Designing a minibinder against 2-C-methyl-D-erythritol 2,4-cyclodiphosphate synthase

The surface covered by the binder was built around one exposed helix of the target, with small nonpolar side chains along one stretch and charged and polar ones toward its end. Beside it lay a loop bearing a tryptophan, and parts of neighboring helices and strands completed the site. The target was 2-C-methyl-D-erythritol 2,4-cyclodiphosphate synthase, an enzyme of isoprenoid precursor synthesis, here from the PVC group of bacteria.

Target sequence, possibly one domain of the protein: MRIGYGYDSHVFDAAKPLVLGGVLIPDAPGLKAHSDGDVLLHALIDALFGAIAHGDIGSHFPDADPRWAGADSTVLLAAAVAEVRSAGHEVENLDCTVICEKPRLRPHVDAIRARLSQLLSIPVGCVSVKGKTNEKMDDVGAGRGIVAHAVVLLR

The starting design was a helical minibinder of 91 residues: QRHLTRRERARRLRERVERELEREVRRYEGLSPRRRARLVLRYVERHYDVDEMEAAIAVAVRGARAGGPDADAWFPLMKRVVPALERRRAQ

Modelled complex:
């Protein structure tokens, strides 16, 4: 058994759609990023590489590499999952927290859990996603962006 | 006879898929990277199961990062195998 932990944060970019966990979130500004800005998938990718001690998302998909510009984060996730399985591991379960003042995450949690279940090929009962505000503290609490945390257990 | 561990099975699978895909990518040397990727995808879809297709993604990512004369074909291949694997799993 191995654990991995991932963290990512991005400021809002109103010119982009918001994607979280591979799910389009309507009526919300997106996130400023080299990729599609899916901060939850980025935290999950980070956790997967951490669990196999293969560094982090930035070492595998550097911002400076133009081949990843505008990349669909589900493609990056598939690459990370392939690395985990190539190392002889399987994902047991996942627990995530998304922190932002807006949008409210609760209406989207079931869709995000279902999408992550598909992307990881694990039962939806093994995927937990929680939304929180930052209680108006710091830049996230001021509504400037979104933070995501992910913890993954591998067998 | 000793059973292979999960890690050892994964390593052997990755090594075999790597050899096969390197051969297939080189086979179409001189074609555009997108055309090479489409032709190698046909090999992948014809000959690989879901585990082999996933190993192919890992091989293609490593090939794209390593550089070299075939680097331009590996990234488009990885991008094509991902949705192909998703479709295969939905069957």
């Amino acid at each position: 058994m191995r654990i991995g932990y991932g963290y990512d944060s991005h400021v809002f970019d109103a010119a982009k759609p918001l994607v979280l966990g591979g799910v389009l979130i309507p009526d919300a500004p997106g996130l400023k990023a080299h990729s599609d800005g899916d901060v939850l998938l980025h935290a999950l990718i980070d956790a997967l590489f951490g669990a196999i001690a293969h560094g982090d998302i930035g070492s595998h998909f550097p911002d400076a590499d133009p081949r990843w510009a505008g990349a669909d984060s589900t493609v990056l996730l598939a690459a990370a999952v392939a690395e985990v399985r190539s190392a002889g591991h399987e994902v047991e379960n996942l627990d995530c927290t998304v922190i932002c003042e807006k949008p409210r995450l609760r209406p989207h949690v079931d869709a995000i859990r279902a999408r992550l279940s598909q992307l990881l090929s694990i039962p939806v009962g093994c995927v937990s996603v929680k939304g929180k505000t930052n209680e108006k503290m710091d830049d996230v609490g001021a509504g400037r962006g979104i933070v995501a945390h992910a913890v993954v257990l591998l067998r | 006879q000793r059973h292979l561990t999960r890690r050892e099975r994964a390593r052997r699978l990755r090594e075999r898929v790597e050899r096969e895909l390197e051969r297939e990518v080189r086979r179409y040397e001189g074609l555009s990277p997108r055309r090479r990727a489409r032709l190698v995808l046909r090999y992948v879809e014809r000959h690989y199961d879901v585990d082999e297709m996933e190993a192919a993604i890992a091989v293609a990512v490593r090939g794209a990062r390593a550089g070299g004369p075939d680097a331009d074909a590996w990234f488009p291949l990885m991008k094509r195998v991902v949705p192909a694997l998703e479709r295969r799993r939905a069957q």

All structures and effects on binding were computed with a model, and none was measured. Each trial made one or two replacements in the best design so far, called the reference, and was compared with it.

Trial 1. The binder replacements V17I and M78F came out ahead of the starting design in the prediction. Position 17, in the first helix, made no lasting contact with the target as either residue. In the fourth helix, M78 had rested against the target's W68 and V75, and F78 kept these partners while also reaching A79. A flat, rigid ring plausibly covered this nonpolar patch better than a flexible methionine, although this trial alone could not separate the two changes. Both were carried into the new reference.

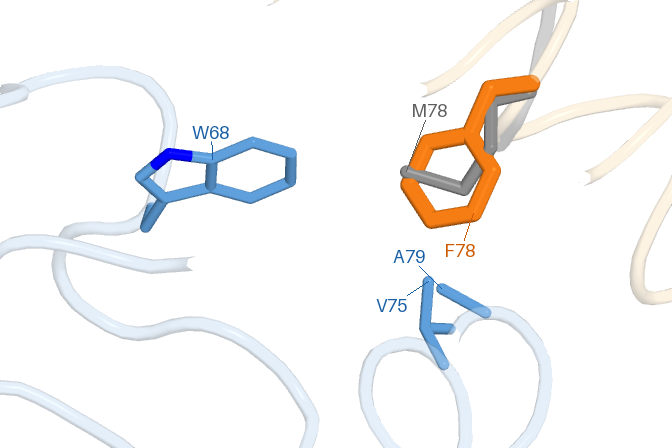
M78F beside target W68, V75 and A79, with the old side chain in gray, the new one in orange and the target's residues in blue. The close-ups each come from a single predicted structure, whose polar contacts are dashed; the discussion ignores those that don't recur across predictions.

Trial 2. With F78W and R89K, both in the binder's fourth helix, predicted binding was much weaker. The tryptophan kept the partners of F78, added the target's F61 and L76, and formed a hydrogen bond to the backbone of target V75. K89 retained the hydrogen bond that R89 had made to target S121. Elsewhere, binder E54 lost touch with target A82. The larger ring may have shifted the binder, or lysine may have been a poor substitute for arginine. Either way, additional contacts did not guarantee a better prediction, and the reference was unchanged.

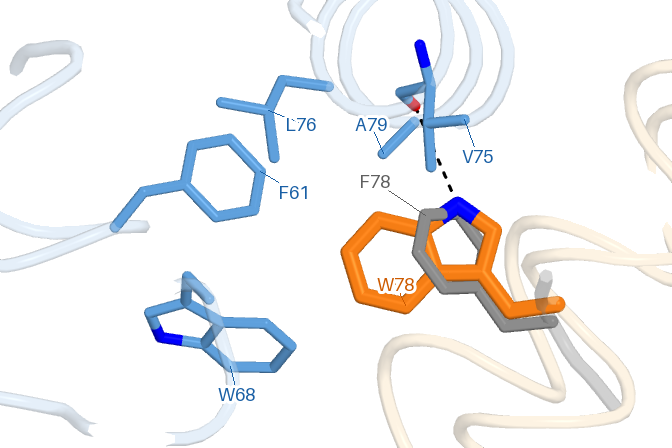
F78W among target F61, W68, V75, L76 and A79.

Trial 3. F78M, which restored the binder's original methionine, was predicted to weaken binding. The side chain still met the target's W68 and V75 but no longer reached A79, although binder I57 and V61 now touched that alanine. Because I17 remained in place, this trial isolated the benefit of phenylalanine, probably its fuller coverage of the patch. F78 was retained.

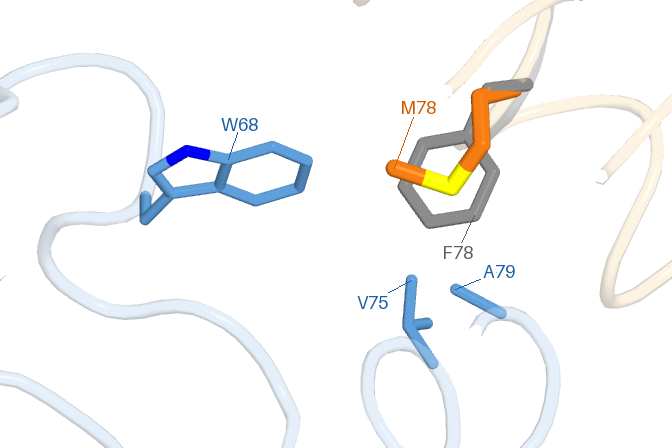
F78M next to target W68, V75 and A79.

Trial 4. The pair A66G and P69E was inferior to the reference by the score. Neither binder position, 66 in the third helix or 69 in the following loop, engaged the target before or after. Nearby, however, binder R65 lost its hydrogen bond to the backbone of target H60. Introducing glycine and removing proline both tend to loosen a chain, so added flexibility was a possible cause. Neither replacement was kept.

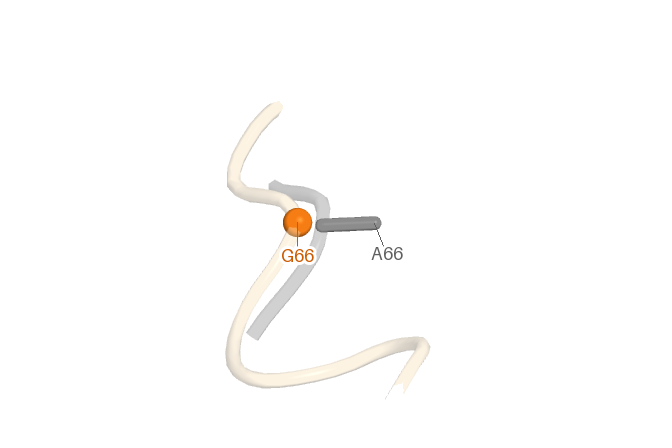
A66G, with no target residue near enough to be drawn.

Trial 5. V50E in the binder's third helix and K79Q in its fourth left predicted binding essentially unchanged. Old and new side chains alike stayed clear of the target, which probably explained why the shift in charge was tolerated. The reference stayed as it was.

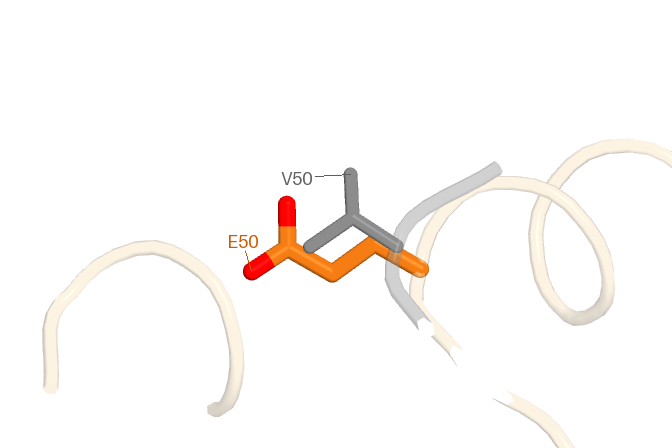
V50E, with no target residue within drawing range.

Trial 6. For R34E together with E54T, the predicted effect was strongly negative. Binder position 34, in the second helix, lay away from the interface. E54, in the third, had leaned against the target's A82 and R85 and formed a salt bridge with R85. Threonine still touched both but, being neutral, could not pair with the charge. That loss was the likeliest explanation, though the charge reversal at 34 could have contributed. Both were dropped.

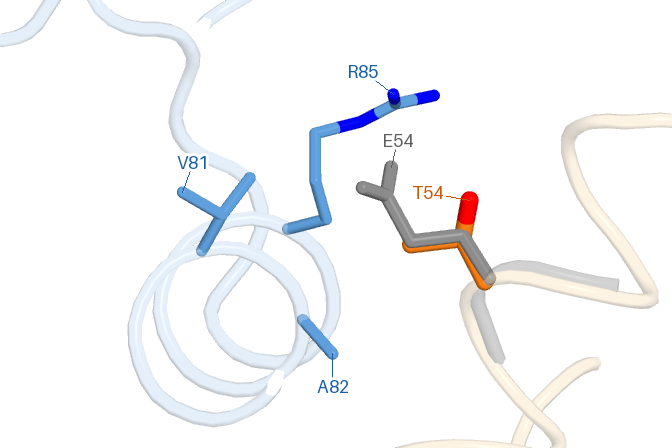
E54T near target V81, A82 and R85.

Trial 7. A design carrying R62E and R89L came out far behind in the prediction. In the binder's third helix, R62 had formed a salt bridge with target E83, whereas E62 set one negative charge near another. L89 could not make the hydrogen bond to target S121 and only grazed it. Binder R65 also lost its bond to the backbone of target H60. Either replacement could have been responsible, and neither was carried forward.

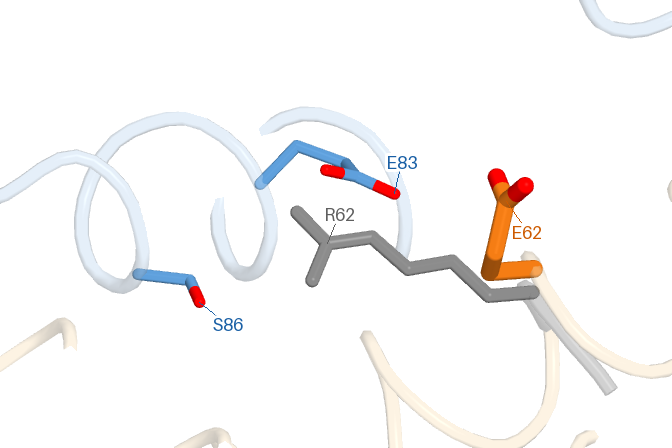
R62E facing target E83 and S86.

Trial 8. Predicted binding was stronger with P76R and R80A, both in the binder's fourth helix. Neither position held a persistent contact with the target before or after, so the contacts did not explain the gain. Proline lacks a backbone amide hydrogen and alanine favors helices, so the pair may have steadied the helix that presented F75 and F78. The two entered the reference together, their separate contributions unknown.

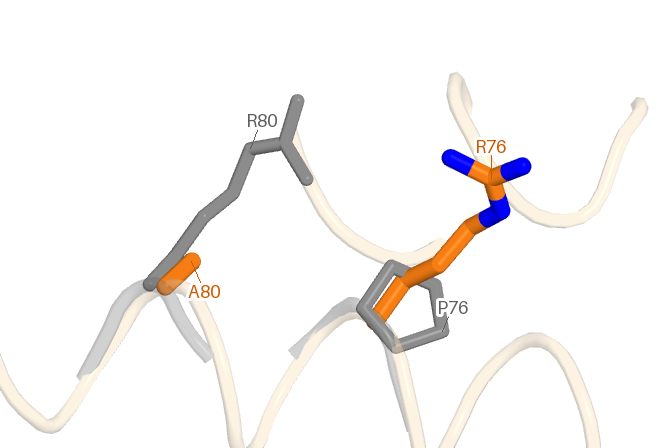
P76R and R80A, with no target residue close enough to appear.

Trial 9. E54T, this time combined with F75H, was predicted to weaken binding greatly. Binder T54 again lacked the salt bridge to target R85, and binder D51 took up that pairing. In the fourth helix, H75 lay against the target's R67 and W68 as F75 had, and added a hydrogen bond to the backbone of R67. The large setback in both designs with T54 pointed to a need for glutamate, but the more polar histidine may also have suited W68 less well. The reference was retained.

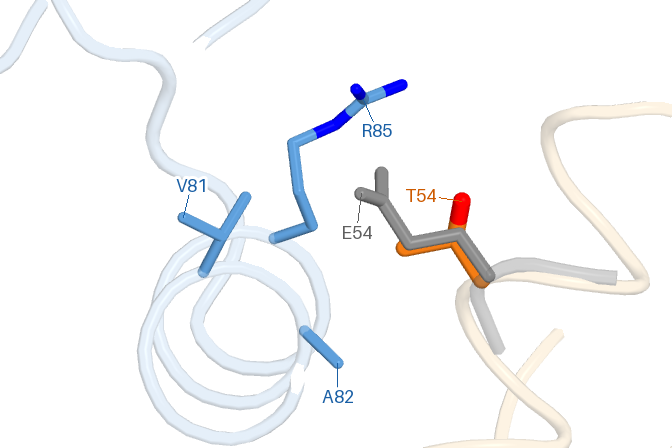
E54T alongside target V81, A82 and R85.

Trial 10. On its own, R89S was far inferior by the score. Binder R89 had formed a hydrogen bond with target S121, despite lying near the like charge of target R85, while the short serine no longer engaged the target. The long reach of arginine apparently outweighed any repulsion. This loss could also have accounted for trial 7, though the lysine of trial 2 had kept the bond. R89 stayed.

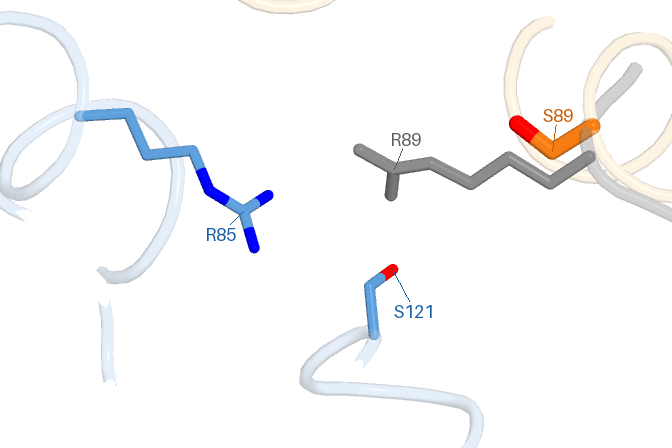
R89S with target R85 and S121.

Trial 11. The predicted effect of R62Q was positive. Binder R62 had made a salt bridge with target E83 and a hydrogen bond with target S86, and glutamine gave up both without finding another partner. Binder R14, meanwhile, settled against S86. The contacts did not readily explain the gain, but removing one arginine may have eased crowding or repulsion around another. Q62 became part of the reference.

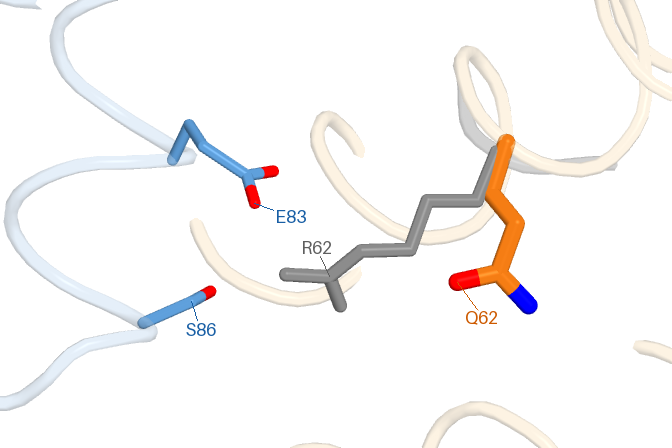
R62Q opposite target E83 and S86.

Trial 12. A10I, in the binder's first helix, made predicted binding much weaker. A10 had sat against target S86, and isoleucine touched G88 as well. Its neighbors rearranged: binder R6 and R14 traded their close packing on target G88 and S86 for hydrogen bonds. The branched side chain was probably too bulky for this close approach of the two proteins, and alanine was kept.

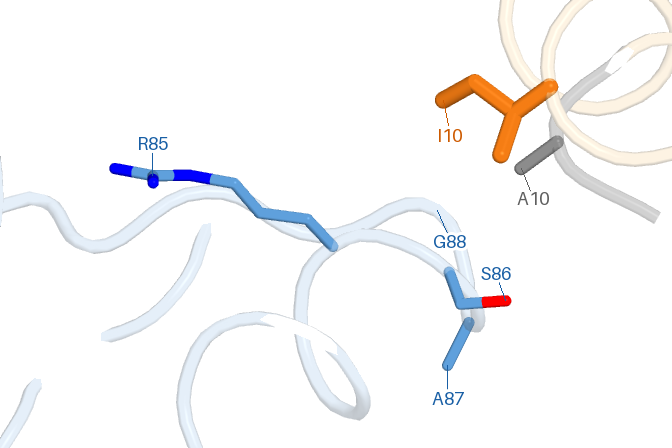
A10I beside target R85, S86, A87 and G88.

Trial 13. E86A came out behind in the prediction. From the binder's fourth helix, E86 had formed a salt bridge with target R115, and alanine had neither the length nor the charge to do so. As the only change, it suggested that this ion pair was useful. The reference kept E86.

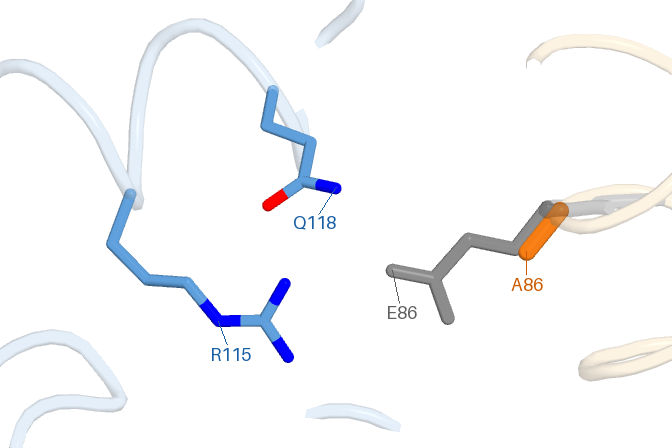
E86A near target R115 and Q118.

Trial 14. Together, R7P and R14L were predicted to weaken binding sharply. Both lay in the binder's first helix. Proline removed the like-charge approach of R7 to target R2, but only brushed target A87 and G88 and may have distorted the helix. In the reference, R14 had paired with target E83 and lain against S86, whereas leucine lost the salt bridge and scarcely reached the serine. The two effects could not be separated, and both replacements were discarded.

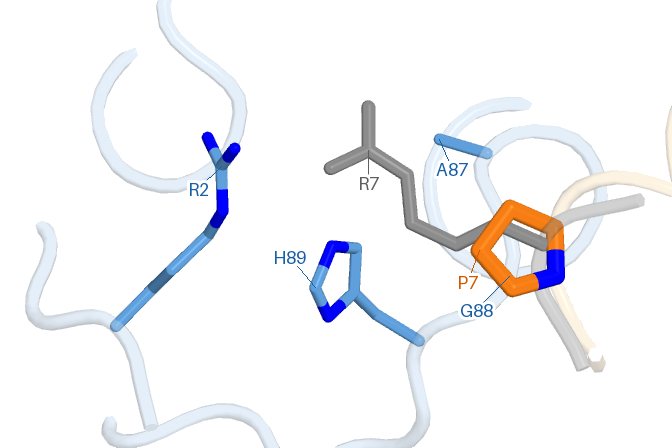
R7P near target R2, A87, G88 and H89.

Trial 15. With R14Q alone, the predicted effect was strongly negative. Glutamine formed a hydrogen bond to target S86 but lost the salt bridge to E83. Binder R65 now paired with E83 and gave up its hydrogen bonds to the backbone of target S59 and H60. In keeping with the leucine result, R14 seemed to supply the charge that E83 needed, perhaps leaving R65 free for its own partners. The reference was unchanged.

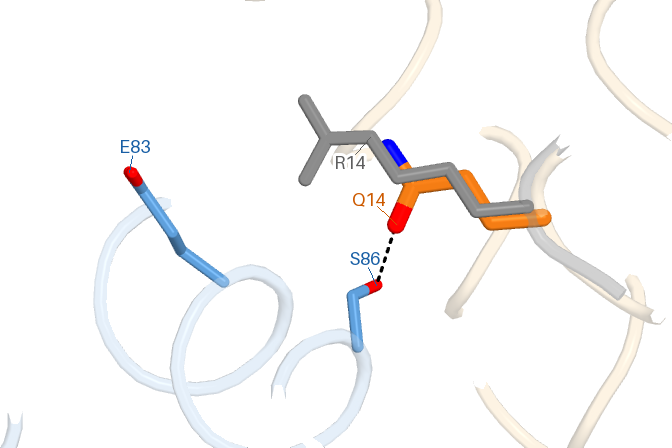
R14Q next to target E83 and S86.

The best design overall was the one from trial 11, carrying V17I, R62Q, P76R, M78F and R80A. It came out far ahead of the starting design in the prediction, and its interface was modelled with confidence.

Final sequence: QRHLTRRERARRLRERIERELEREVRRYEGLSPRRRARLVLRYVERHYDVDEMEAAIAVAVQGARAGGPDADAWFRLFKAVVPALERRRAQ

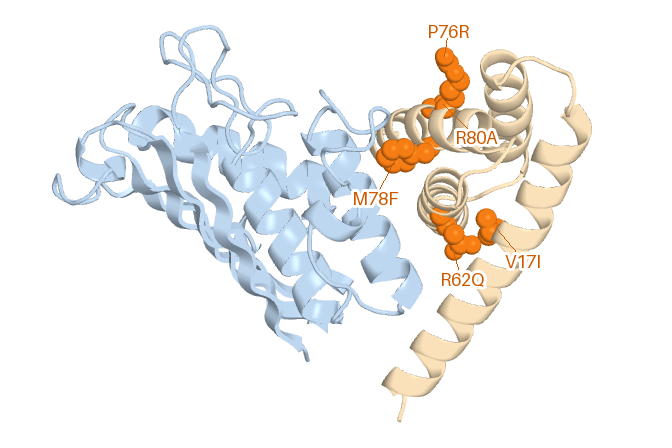
The whole final complex, with the target in pale blue, the binder in pale orange and the side chains that differ from the start as orange spheres.

For this target, the predictions favored a nonpolar center bordered by well-placed charges. At the center, phenylalanine at binder position 78 covered target W68, V75 and A79 and was preferred to methionine. It was flanked by binder F75 and V82, while binder I57 and A58 covered target A82. At the border, single replacements supported arginine at binder position 14 for target E83, glutamate at 86 for target R115, and arginine at 89 for target S121. Glutamate at binder position 54 for target R85 was supported only by paired replacements, and binder R65, bonded to target S59 and H60, was never replaced. The predictions also favored a small residue at binder position 10, glutamine over arginine at 62, and R76 with A80 in the fourth helix.

The changes to avoid, by the same predictions, were bulk at binder position 10 and the loss of the long charged side chains at 14, 86, 89 and probably 54. Tryptophan at 78, histidine at 75, glutamate at 62, proline at 7 and a loosened turn after the third helix were also suspect, though none was tested through a single replacement.